Designing an antibody Fv against a DUF1653 protein

The target is a DUF1653 domain-containing protein from the Terrabacteria group. Its binding site spans several strands and neighboring loops, mixing charged side chains with small nonpolar patches and exposed backbone.

Target sequence: MREIEENKTYRHFKGNVYKVLFIGNDSEKTDENGNPVKVVIYKSNHDGKIWVRPYDNFISKVDKEKYPSAEQEYRFEMVD

Starting design: VH: QVQLQESGPGLVAPSQSLSITCTVSGFSLTDWSVNWVRQPPGKGLEWLGMIDADGRTNYNSALKSRLSISKDNSKSQVFLKMNSLHTDDTARYYCARIWSASLDYWGQGTTVTVSS VL: DIVLTQSPASLSASVGETVTITCRASGNIEKELAWYQQKQGKSPQLLVYYTSKLADGVPSRFSGSGSGTQYSLKINSLQPDDFGSYYCQHFYKSLTFGGGTKLEIK

Predicted structure:
């Protein structure tokens, strides 16, 4: 299980970079164990917009059947 | 093999519009973003804008009122349109693919001359 | 917007020498800096991204370094094929290039 670091830059598999601002909790959704669903709050470098997505999606692998030309294994990979 | 190739009009009159097509191969426009850059003769590089994999656009603020970038994913083509041309728009126009906030593959470029 | 200032604007050097080109940013760019080589009449080619990572196929005699507002490209053992123009680049909201450095071989 990968661990995401706040204030680090990550490259999305489509080539753009994002800065992770916060790891947070969904106030209304819980996982199968009754814990709040974790979320990643991140900012696009290319337009400055702030996004949120589930933590488990953020750490997941690229679906290579849907995106066969992707060159990266994970949807987001830390840039050194 | 990743390739990008620009095709444009060559010579265009002032006040008219410029249309340039970037045809890509070796990667899918549903998976990758493409940028446009120009270079006037003897001068440096100037970014014009980009279109991301999802079709969202971002433009150089100084040129935004005159620029439009679009694409056709099924044809593997990205389109640049620039209105209200002036002789200062004479340049070599490139398309390039983005990777890690950088431009990892570039087309050969196409020269556009704006002259009466 | 971030402004990138390259120095020197031009430079002459001999084969076998080591040269350093610098790029100064108007604010902290957190290592989000790339370098390009452009040979006369050709398209730019990516050399370095994220300050120090070499693009595929780039010889190890090229190296990038820096942090904050100060960045450098170093070319060890200059080869005849290395002359041309070099540009630094940053991308935050807008993609910006430095003014370029022209490297001429003596």
């Amino acid at each position: 299980m990968r661990e995401i670091e706040e204030n680090k830059t990550y490259r999305h598999f489509k080539g753009n970079v994002y800065k992770v601002l916060f790891i947070g909790n969904d106030s209304e959704k819980t996982d199968e164990n009754g814990n709040p669903v974790k979320v990643v709050i991140y900012k696009s470098n290319h337009d400055g917009k702030i996004w949120v997505r589930p933590y488990d999606n953020f750490i997941s692998k690229v679906d290579k059947e849907k995106y066969p030309s992707a060159e990266q294994e994970y949807r987001f990979e830390m840039v050194d | 093999q990743v390739q990008l190739q620009e095709s444009g009009p060559g010579l265009v009159a002032p006040s008219q519009s410029l249309s340039i097509t970037c045809t890509v191969s070796g990667f899918s426009l549903t998976d990758w973003s493409v940028n446009w850059v120009r270079q006037p003769p003897g001068k440096g590089l100037e970014w014009l804008g980009m279109i991301d994999a999802d079709g969202r656009t971002n433009y150089n603020s100084a040129l935004k009122s005159r620029l439009s970038i679009s694409k056709d994913n099924s044809k593997s083509q990205v389109f640049l349109k620039m209105n209200s041309l002036h002789t200062d728009d004479t340049a070599r126009y490139y398309c390039a693919r983005i990777w890690s906030a950088s431009l990892d593959y570039w087309g050969q470029g196409t020269t556009v001359t704006v002259s009466s | 917007d971030i402004v990138l200032t390259q120095s020197p604007a031009s430079l002459s050097a001999s084969v076998g020498e080591t040269v350093t080109i610098t790029c100064r940013a108007s604010g902290n760019i957190e290592k989000e800096l790339a370098w390009y080589q452009q040979k006369q009449g050709k398209s730019p080619q990516l050399l370095v991204y994220y300050t120090s990572k070499l693009a595929d196929g780039v010889p190890s005699r090229f190296s990038g370094s820096g942090s904050g507002t100060q960045y450098s490209l170093k070319i060890n053992s200059l080869q005849p094929d290395d002359f041309g123009s070099y540009y630094c680049q940053h991308f935050y909201k807008s993609l910006t290039f430095g003014g370029g450095t022209k490297l001429e071989i003596k």

All structures and binding effects here are computed, not measured. Binder residues are marked HC (heavy chain) or LC (light chain), and unmarked residues belong to the target. Numbering runs sequentially along each chain, without an antibody numbering scheme.

Trial 1 changes HC S to Q at position 28, I to Y at 98 and S to Y at 100. The set is predicted to be strongly affinity-reducing. Originally, HC S28 hydrogen-bonds through its backbone to S69, HC I98 grazes K14 through N16, and HC S100 bonds to R11 and the G15 backbone. The variant cannot be placed reliably. The tyrosines may crowd this close approach, but no mutation can be singled out.

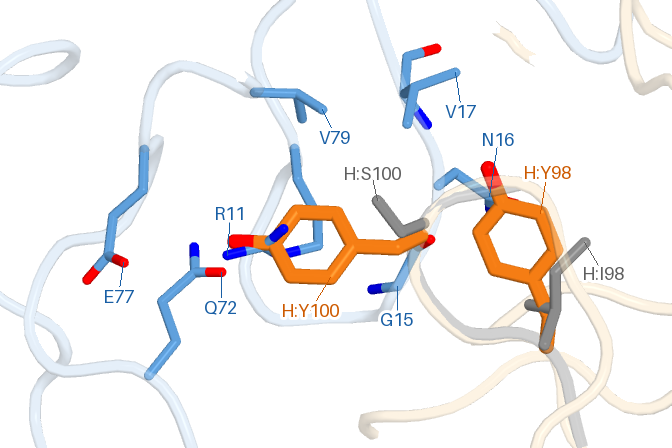
HC S to Y at 100 and I to Y at 98 are overlaid on the earlier pose near R11 and G15, with old side chains gray, new ones orange and target residues blue. Here and below, any dashes link polar atoms that lie close in one sampled model; the text goes by what most predictions agree on, which may be fewer bonds.

Trial 2 changes HC R to S at position 97, with LC E to D at 32 and F to G at 91. I'd call this a heavy loser for predicted binding. HC R97 forms a salt bridge with E71, LC F91 rests against H46, and LC E32 only skims the target. The new contacts are uncertain, although serine cannot supply the bridge's positive charge.

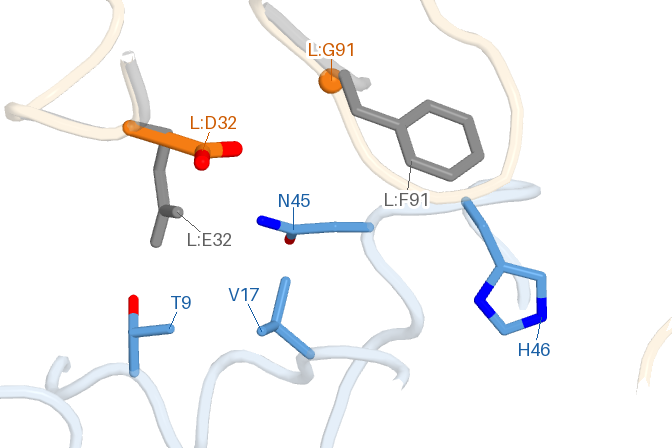
LC E to D at 32 and F to G at 91 are overlaid near N45 and H46.

Trial 3 changes HC D to T at position 31. The predicted effect is that binding gets weaker. The aspartate lies against Y67 and hydrogen-bonds to the side chain and backbone of S69. Those bonds may matter in the starting design, but there is no dependable model of the variant to check this.

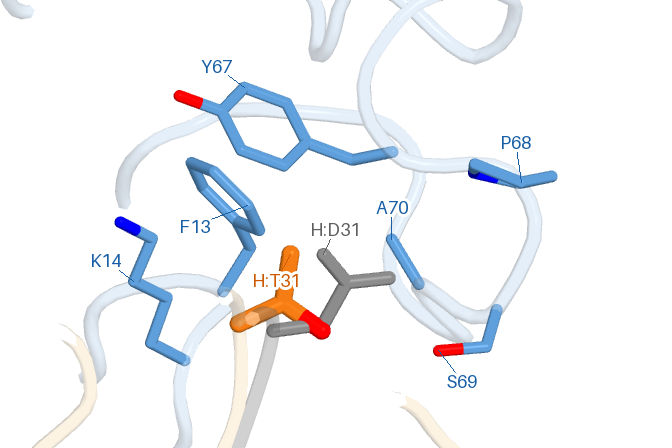
HC D to T at 31 is overlaid near Y67 and S69.

Trial 4 changes LC E to K at position 32. Computed binding goes down. The glutamate only brushes T9, V17 and N45, and the lysine's placement is unresolved, so the contacts do not explain the cost of reversing this charge.

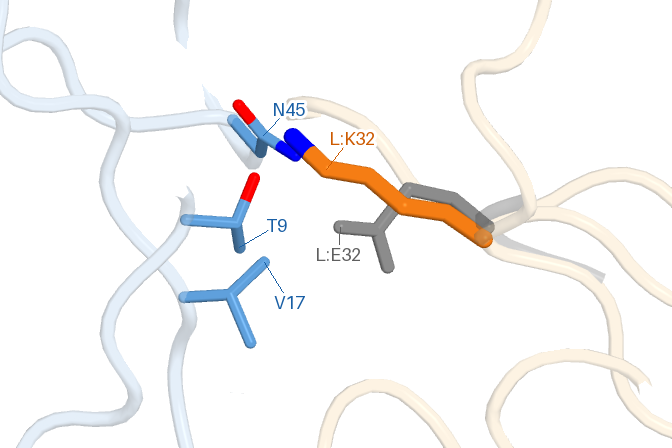
LC E to K at 32 is overlaid near T9, V17 and N45.

Trial 5 changes LC Y to D at position 50. The mutation is modelled as affinity-reducing. The tyrosine lies against V79 and D80. No reliable pose emerges, but aspartate plausibly gives up ring packing while bringing a like charge toward D80.

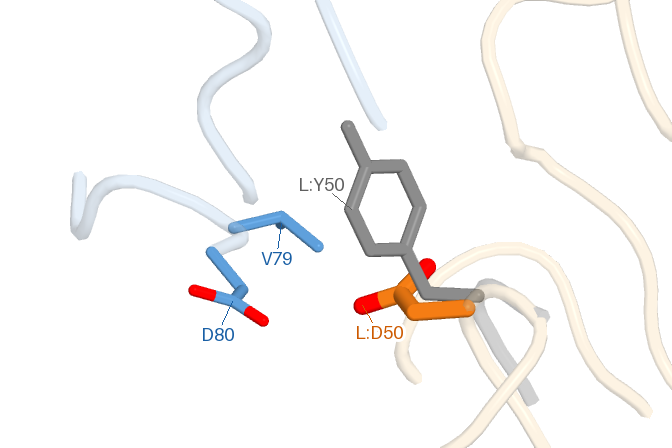
LC Y to D at 50 is overlaid beside V79 and D80.

Trial 6 changes HC D to F at position 31 and W to F at 99, with LC E to K at 30. For predicted binding, I'd call it a loser by a wide margin. It puts at risk the bonds from HC D31 to S69, the packing of HC W99 against R11, G15 and Q72, and the salt bridge from LC E30 to K19. The new lysine might repel K19, though the variant's arrangement is unclear.

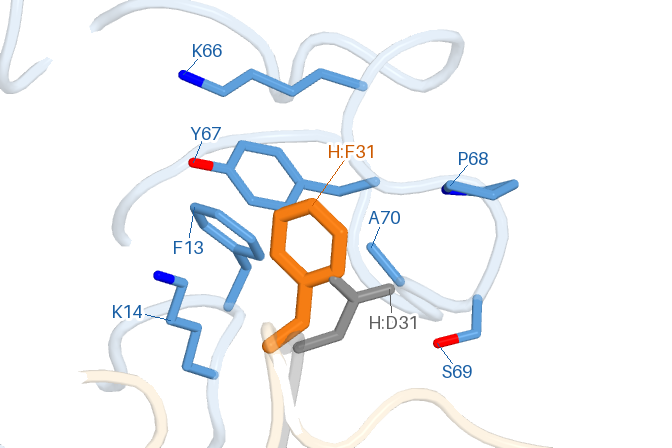
HC D to F at 31 is overlaid near F13, Y67 and S69.

Trial 7 changes LC K to T at position 93. Binding is expected to get weaker. The lysine shares a backbone hydrogen bond with N45 and lies along D47 and G48. Threonine's contacts are uncertain, but its short, beta-branched side chain may cover that loop poorly.

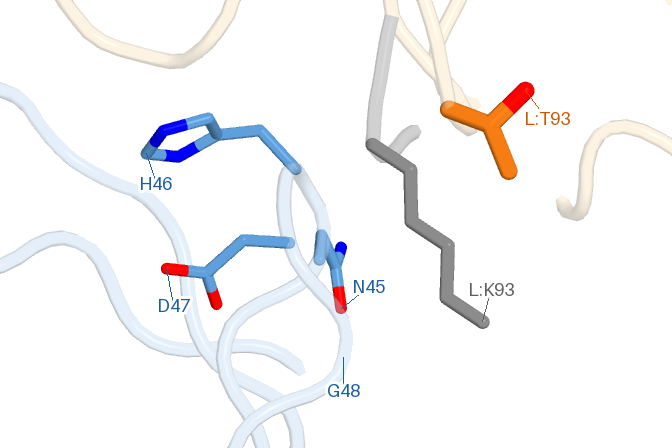
LC K to T at 93 is shown beside N45, D47 and G48.

Trial 8 changes HC F to Q at position 27, D to N at 52 and D to Q at 54. Predicted binding drops. HC F27 and HC D52 make only glancing contact with S69 and N16, respectively, whereas HC D54 forms a salt bridge with K14. Losing that charge pair is a possible cause, though no trustworthy pose is available.

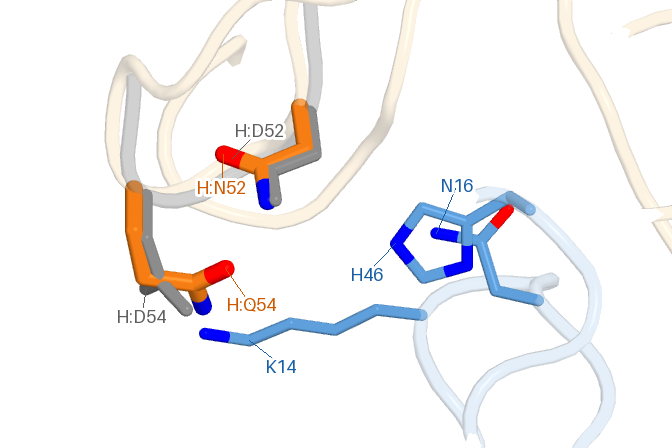
HC D to Q at 54 and D to N at 52 are overlaid near K14 and N16.

Trial 9 changes HC T to I at position 30, S to I at 33 and W to T at 99. The combination is computed to be sharply affinity-reducing. The first two residues lightly touch the target around K14, while HC W99 spreads across R11, G15 and Q72. The new geometry is doubtful, but threonine is unlikely to replace the broad indole surface.

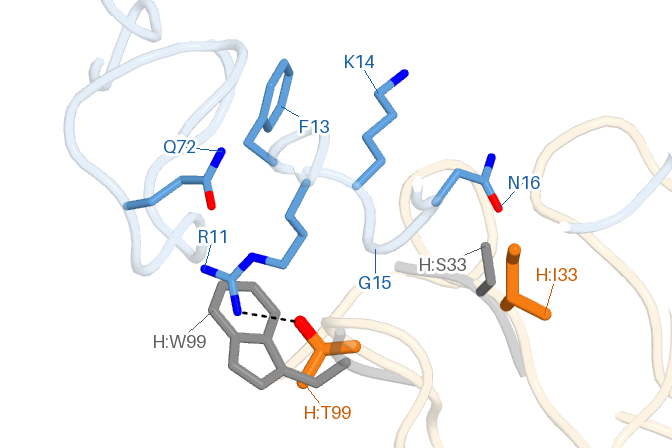
HC W to T at 99 and S to I at 33 are shown with R11, G15, N16 and Q72.

Trial 10 changes HC R to F at position 97. I'd call this a major loss for modelled binding. Phenylalanine cannot keep the salt bridge to E71. Even without a settled pose, this single mutation suggests that the arginine matters, consistent with trial 2.

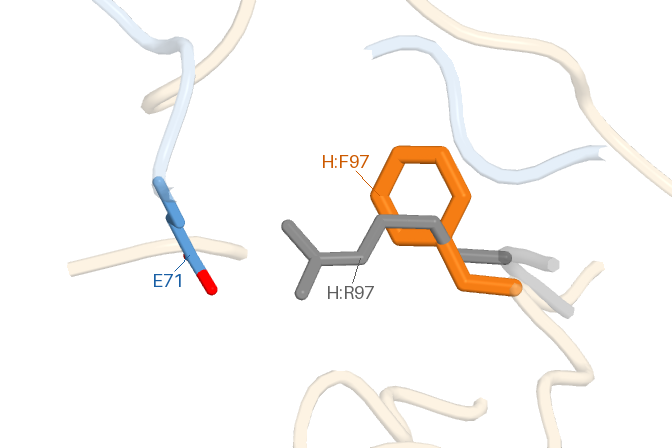
HC R to F at 97 is overlaid beside E71.

Trial 11 changes HC A to L at position 53. The expected effect is much weaker binding. Alanine's methyl group sits against K14, where leucine may not fit, although its placement is unknown. The starting design remains the best design so far.

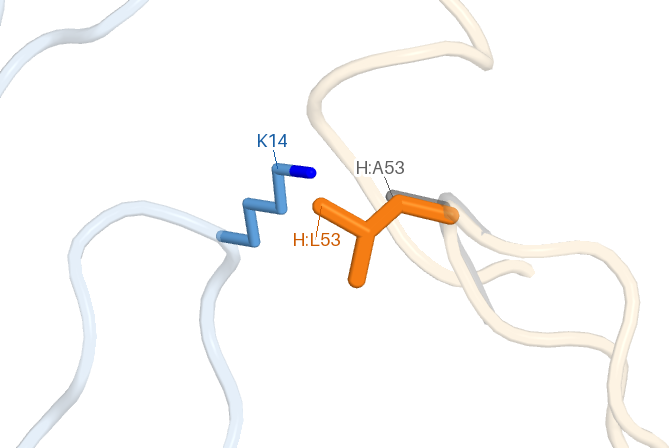
HC A to L at 53 is overlaid beside K14.

Trial 12 changes LC Y to F at position 50, F to N at 91 and S to G at 94. Predicted binding goes up, and all three mutations are carried forward. LC F50 retains the packing against V79 and D80 and adds T9. LC N91 only grazes H46, where the old ring packed. LC G94 bonds backbone to backbone with H46, whereas serine had no stable contact. Nearby, LC E32 settles against N45 and LC K93 leaves D47. Glycine's flexibility may help the backbones meet, but the credit cannot be divided.

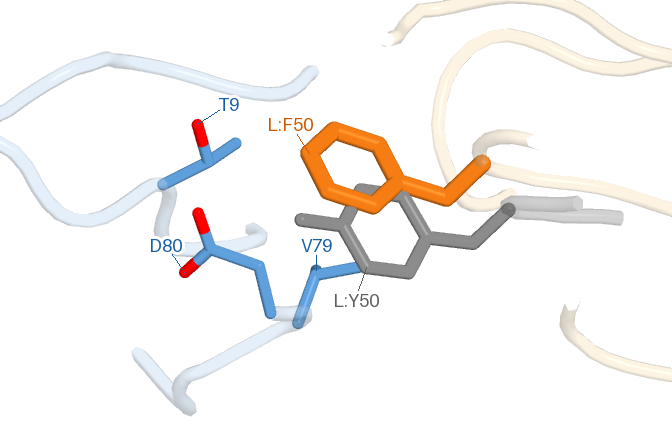
LC Y to F at 50 is shown with T9, V79 and D80.

Trial 13 changes HC D to T at position 31, now in the updated design. It is predicted to be roughly affinity-neutral. Threonine trades the Y67 and S69 contacts for packing against F13, while LC E30 gains a hydrogen bond to N45 and LC E32 loses its packing there. Comparison with trial 3 suggests that a mutation's cost depends on the surrounding design. The aspartate stays.

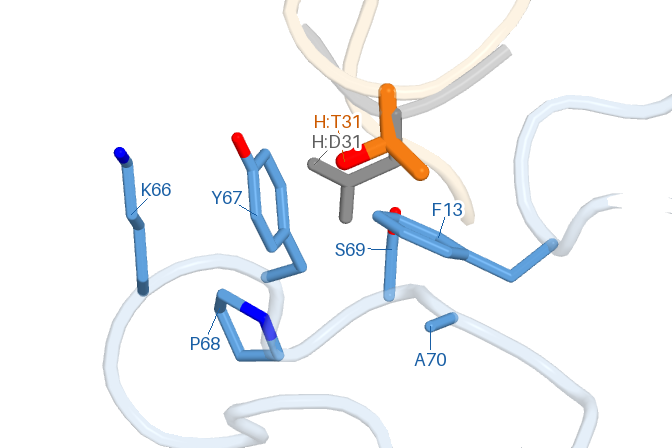
HC D to T at 31 is shown with F13, Y67 and S69.

Trial 14 changes HC N to Q at position 58. I'd call it a winner for predicted binding, and it is kept. The asparagine bonds to the H46 backbone in the starting design but scarcely reaches H46 after trial 12. Glutamine restores that bond and also packs against the histidine, probably because its extra methylene extends the same amide farther.

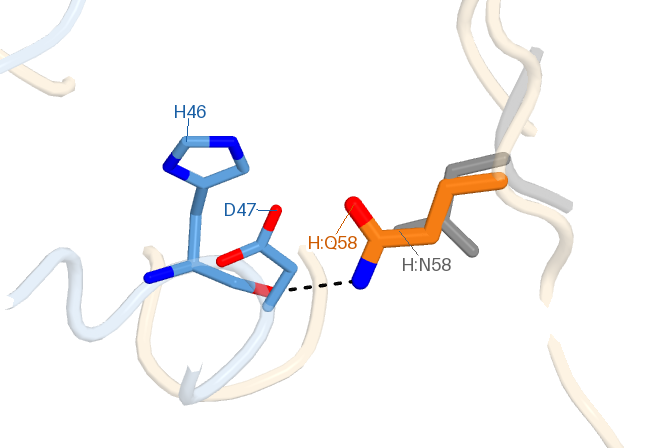
HC N to Q at 58 is shown with H46 and D47.

Trial 15 changes LC K to L at position 93. Binding is predicted to get stronger, and leucine joins the best design so far. The backbone bonds that lysine now makes with N45 and H46 persist, and packing against D47 returns. Elsewhere, HC S33 gains a bond to N16, HC I98 packs against G15 and HC W99 reaches F13, while LC E32 loses its packing with N45. Taken with trial 7, this suggests that nonpolar reach matters more here than charge.

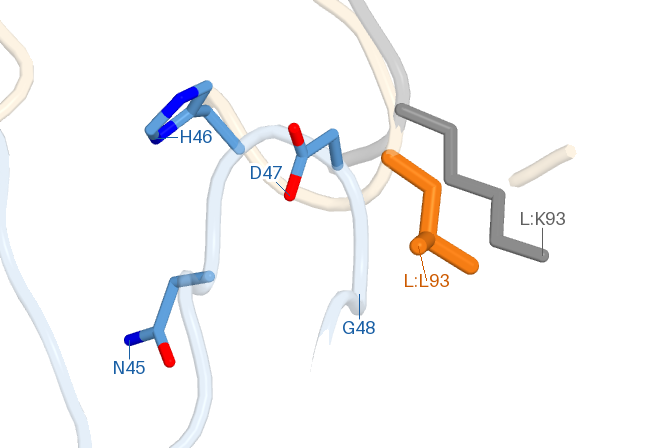
LC K to L at 93 is shown with N45, H46 and D47.

Trial 16 changes HC I to E at position 98. Computed binding falls steeply. Isoleucine's packing against G15 gives way to a hydrogen bond with H46. LC N91 also bonds to H46 and LC E32 meets V17 and N45, but HC S33 loses N16, HC Q58 its H46 packing, and HC W99 its F13 contact. The new bonds probably cannot repay the cost of burying a charge.

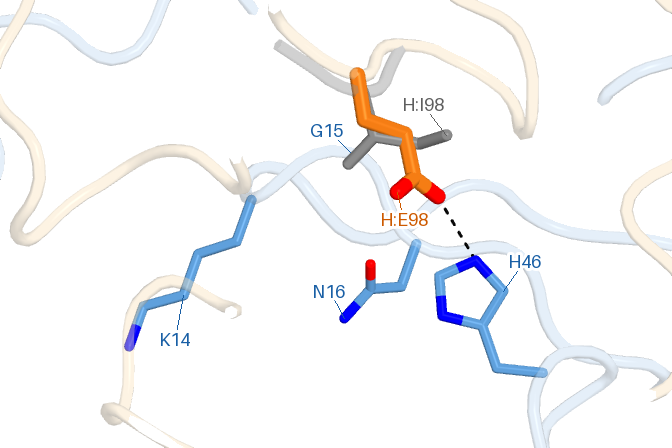
HC I to E at 98 is shown with G15, N16 and H46.

Trial 17 changes HC D to T at position 31, D to E at 54 and I to E at 98. The set is modelled as strongly affinity-reducing. HC T31 exchanges Y67 and S69 for F13 and K14, HC E54 preserves the K14 salt bridge, and HC E98 leaves G15 and merely brushes N16. HC S33 again loses N16, and HC W99 loses F13. Trials 13 and 16 point to HC E98 as the likeliest cause.

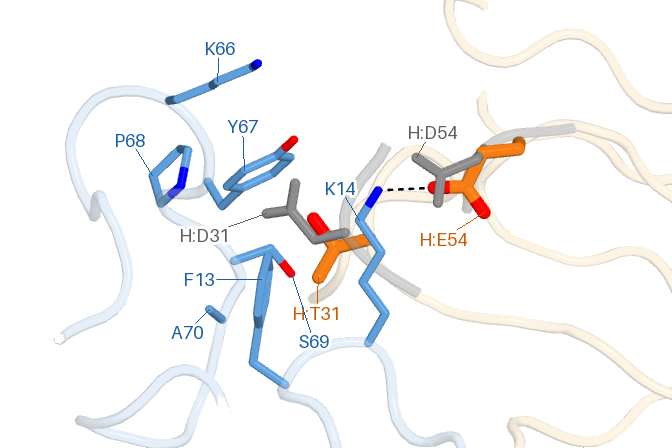
HC D to T at 31 and D to E at 54 are shown with F13, K14 and S69.

The overall best is the design from trial 15. It carries HC N to Q at position 58, with LC Y to F at 50, F to N at 91, K to L at 93 and S to G at 94. It is predicted to bind far better than the start, with moderate confidence in its modelled interface.

Final design: VH: QVQLQESGPGLVAPSQSLSITCTVSGFSLTDWSVNWVRQPPGKGLEWLGMIDADGRTQYNSALKSRLSISKDNSKSQVFLKMNSLHTDDTARYYCARIWSASLDYWGQGTTVTVSS VL: DIVLTQSPASLSASVGETVTITCRASGNIEKELAWYQQKQGKSPQLLVYFTSKLADGVPSRFSGSGSGTQYSLKINSLQPDDFGSYYCQHNYLGLTFGGGTKLEIK

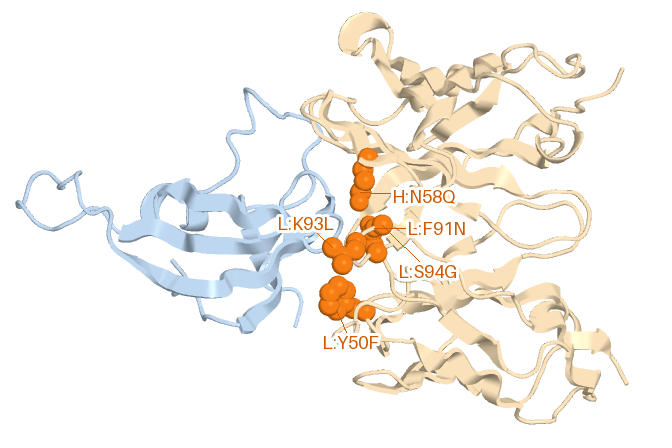
The final complex shows the target in pale blue and the binder in pale orange, with side chains that differ from the start as orange spheres.

Against this target, the predictions favor complementary charges, with HC R97 facing E71 and, less directly tested, acidic residues at HC 54 and LC 30 facing K14 and K19. Around K14 and G15, they favor a small side chain at HC 53, a nonpolar one at HC 98 and probably tryptophan at HC 99 and serine at HC 100. The loop from N45 to D47 is best matched by glutamine at HC 58 and leucine at LC 93, with LC G94 adding a backbone bond, while an aromatic ring at LC 50 covers V79. The predictions disfavor acids at HC 98 and LC 50, extra bulk at HC 53, lysine at LC 32, threonine at LC 93 and loss of the arginine at HC 97.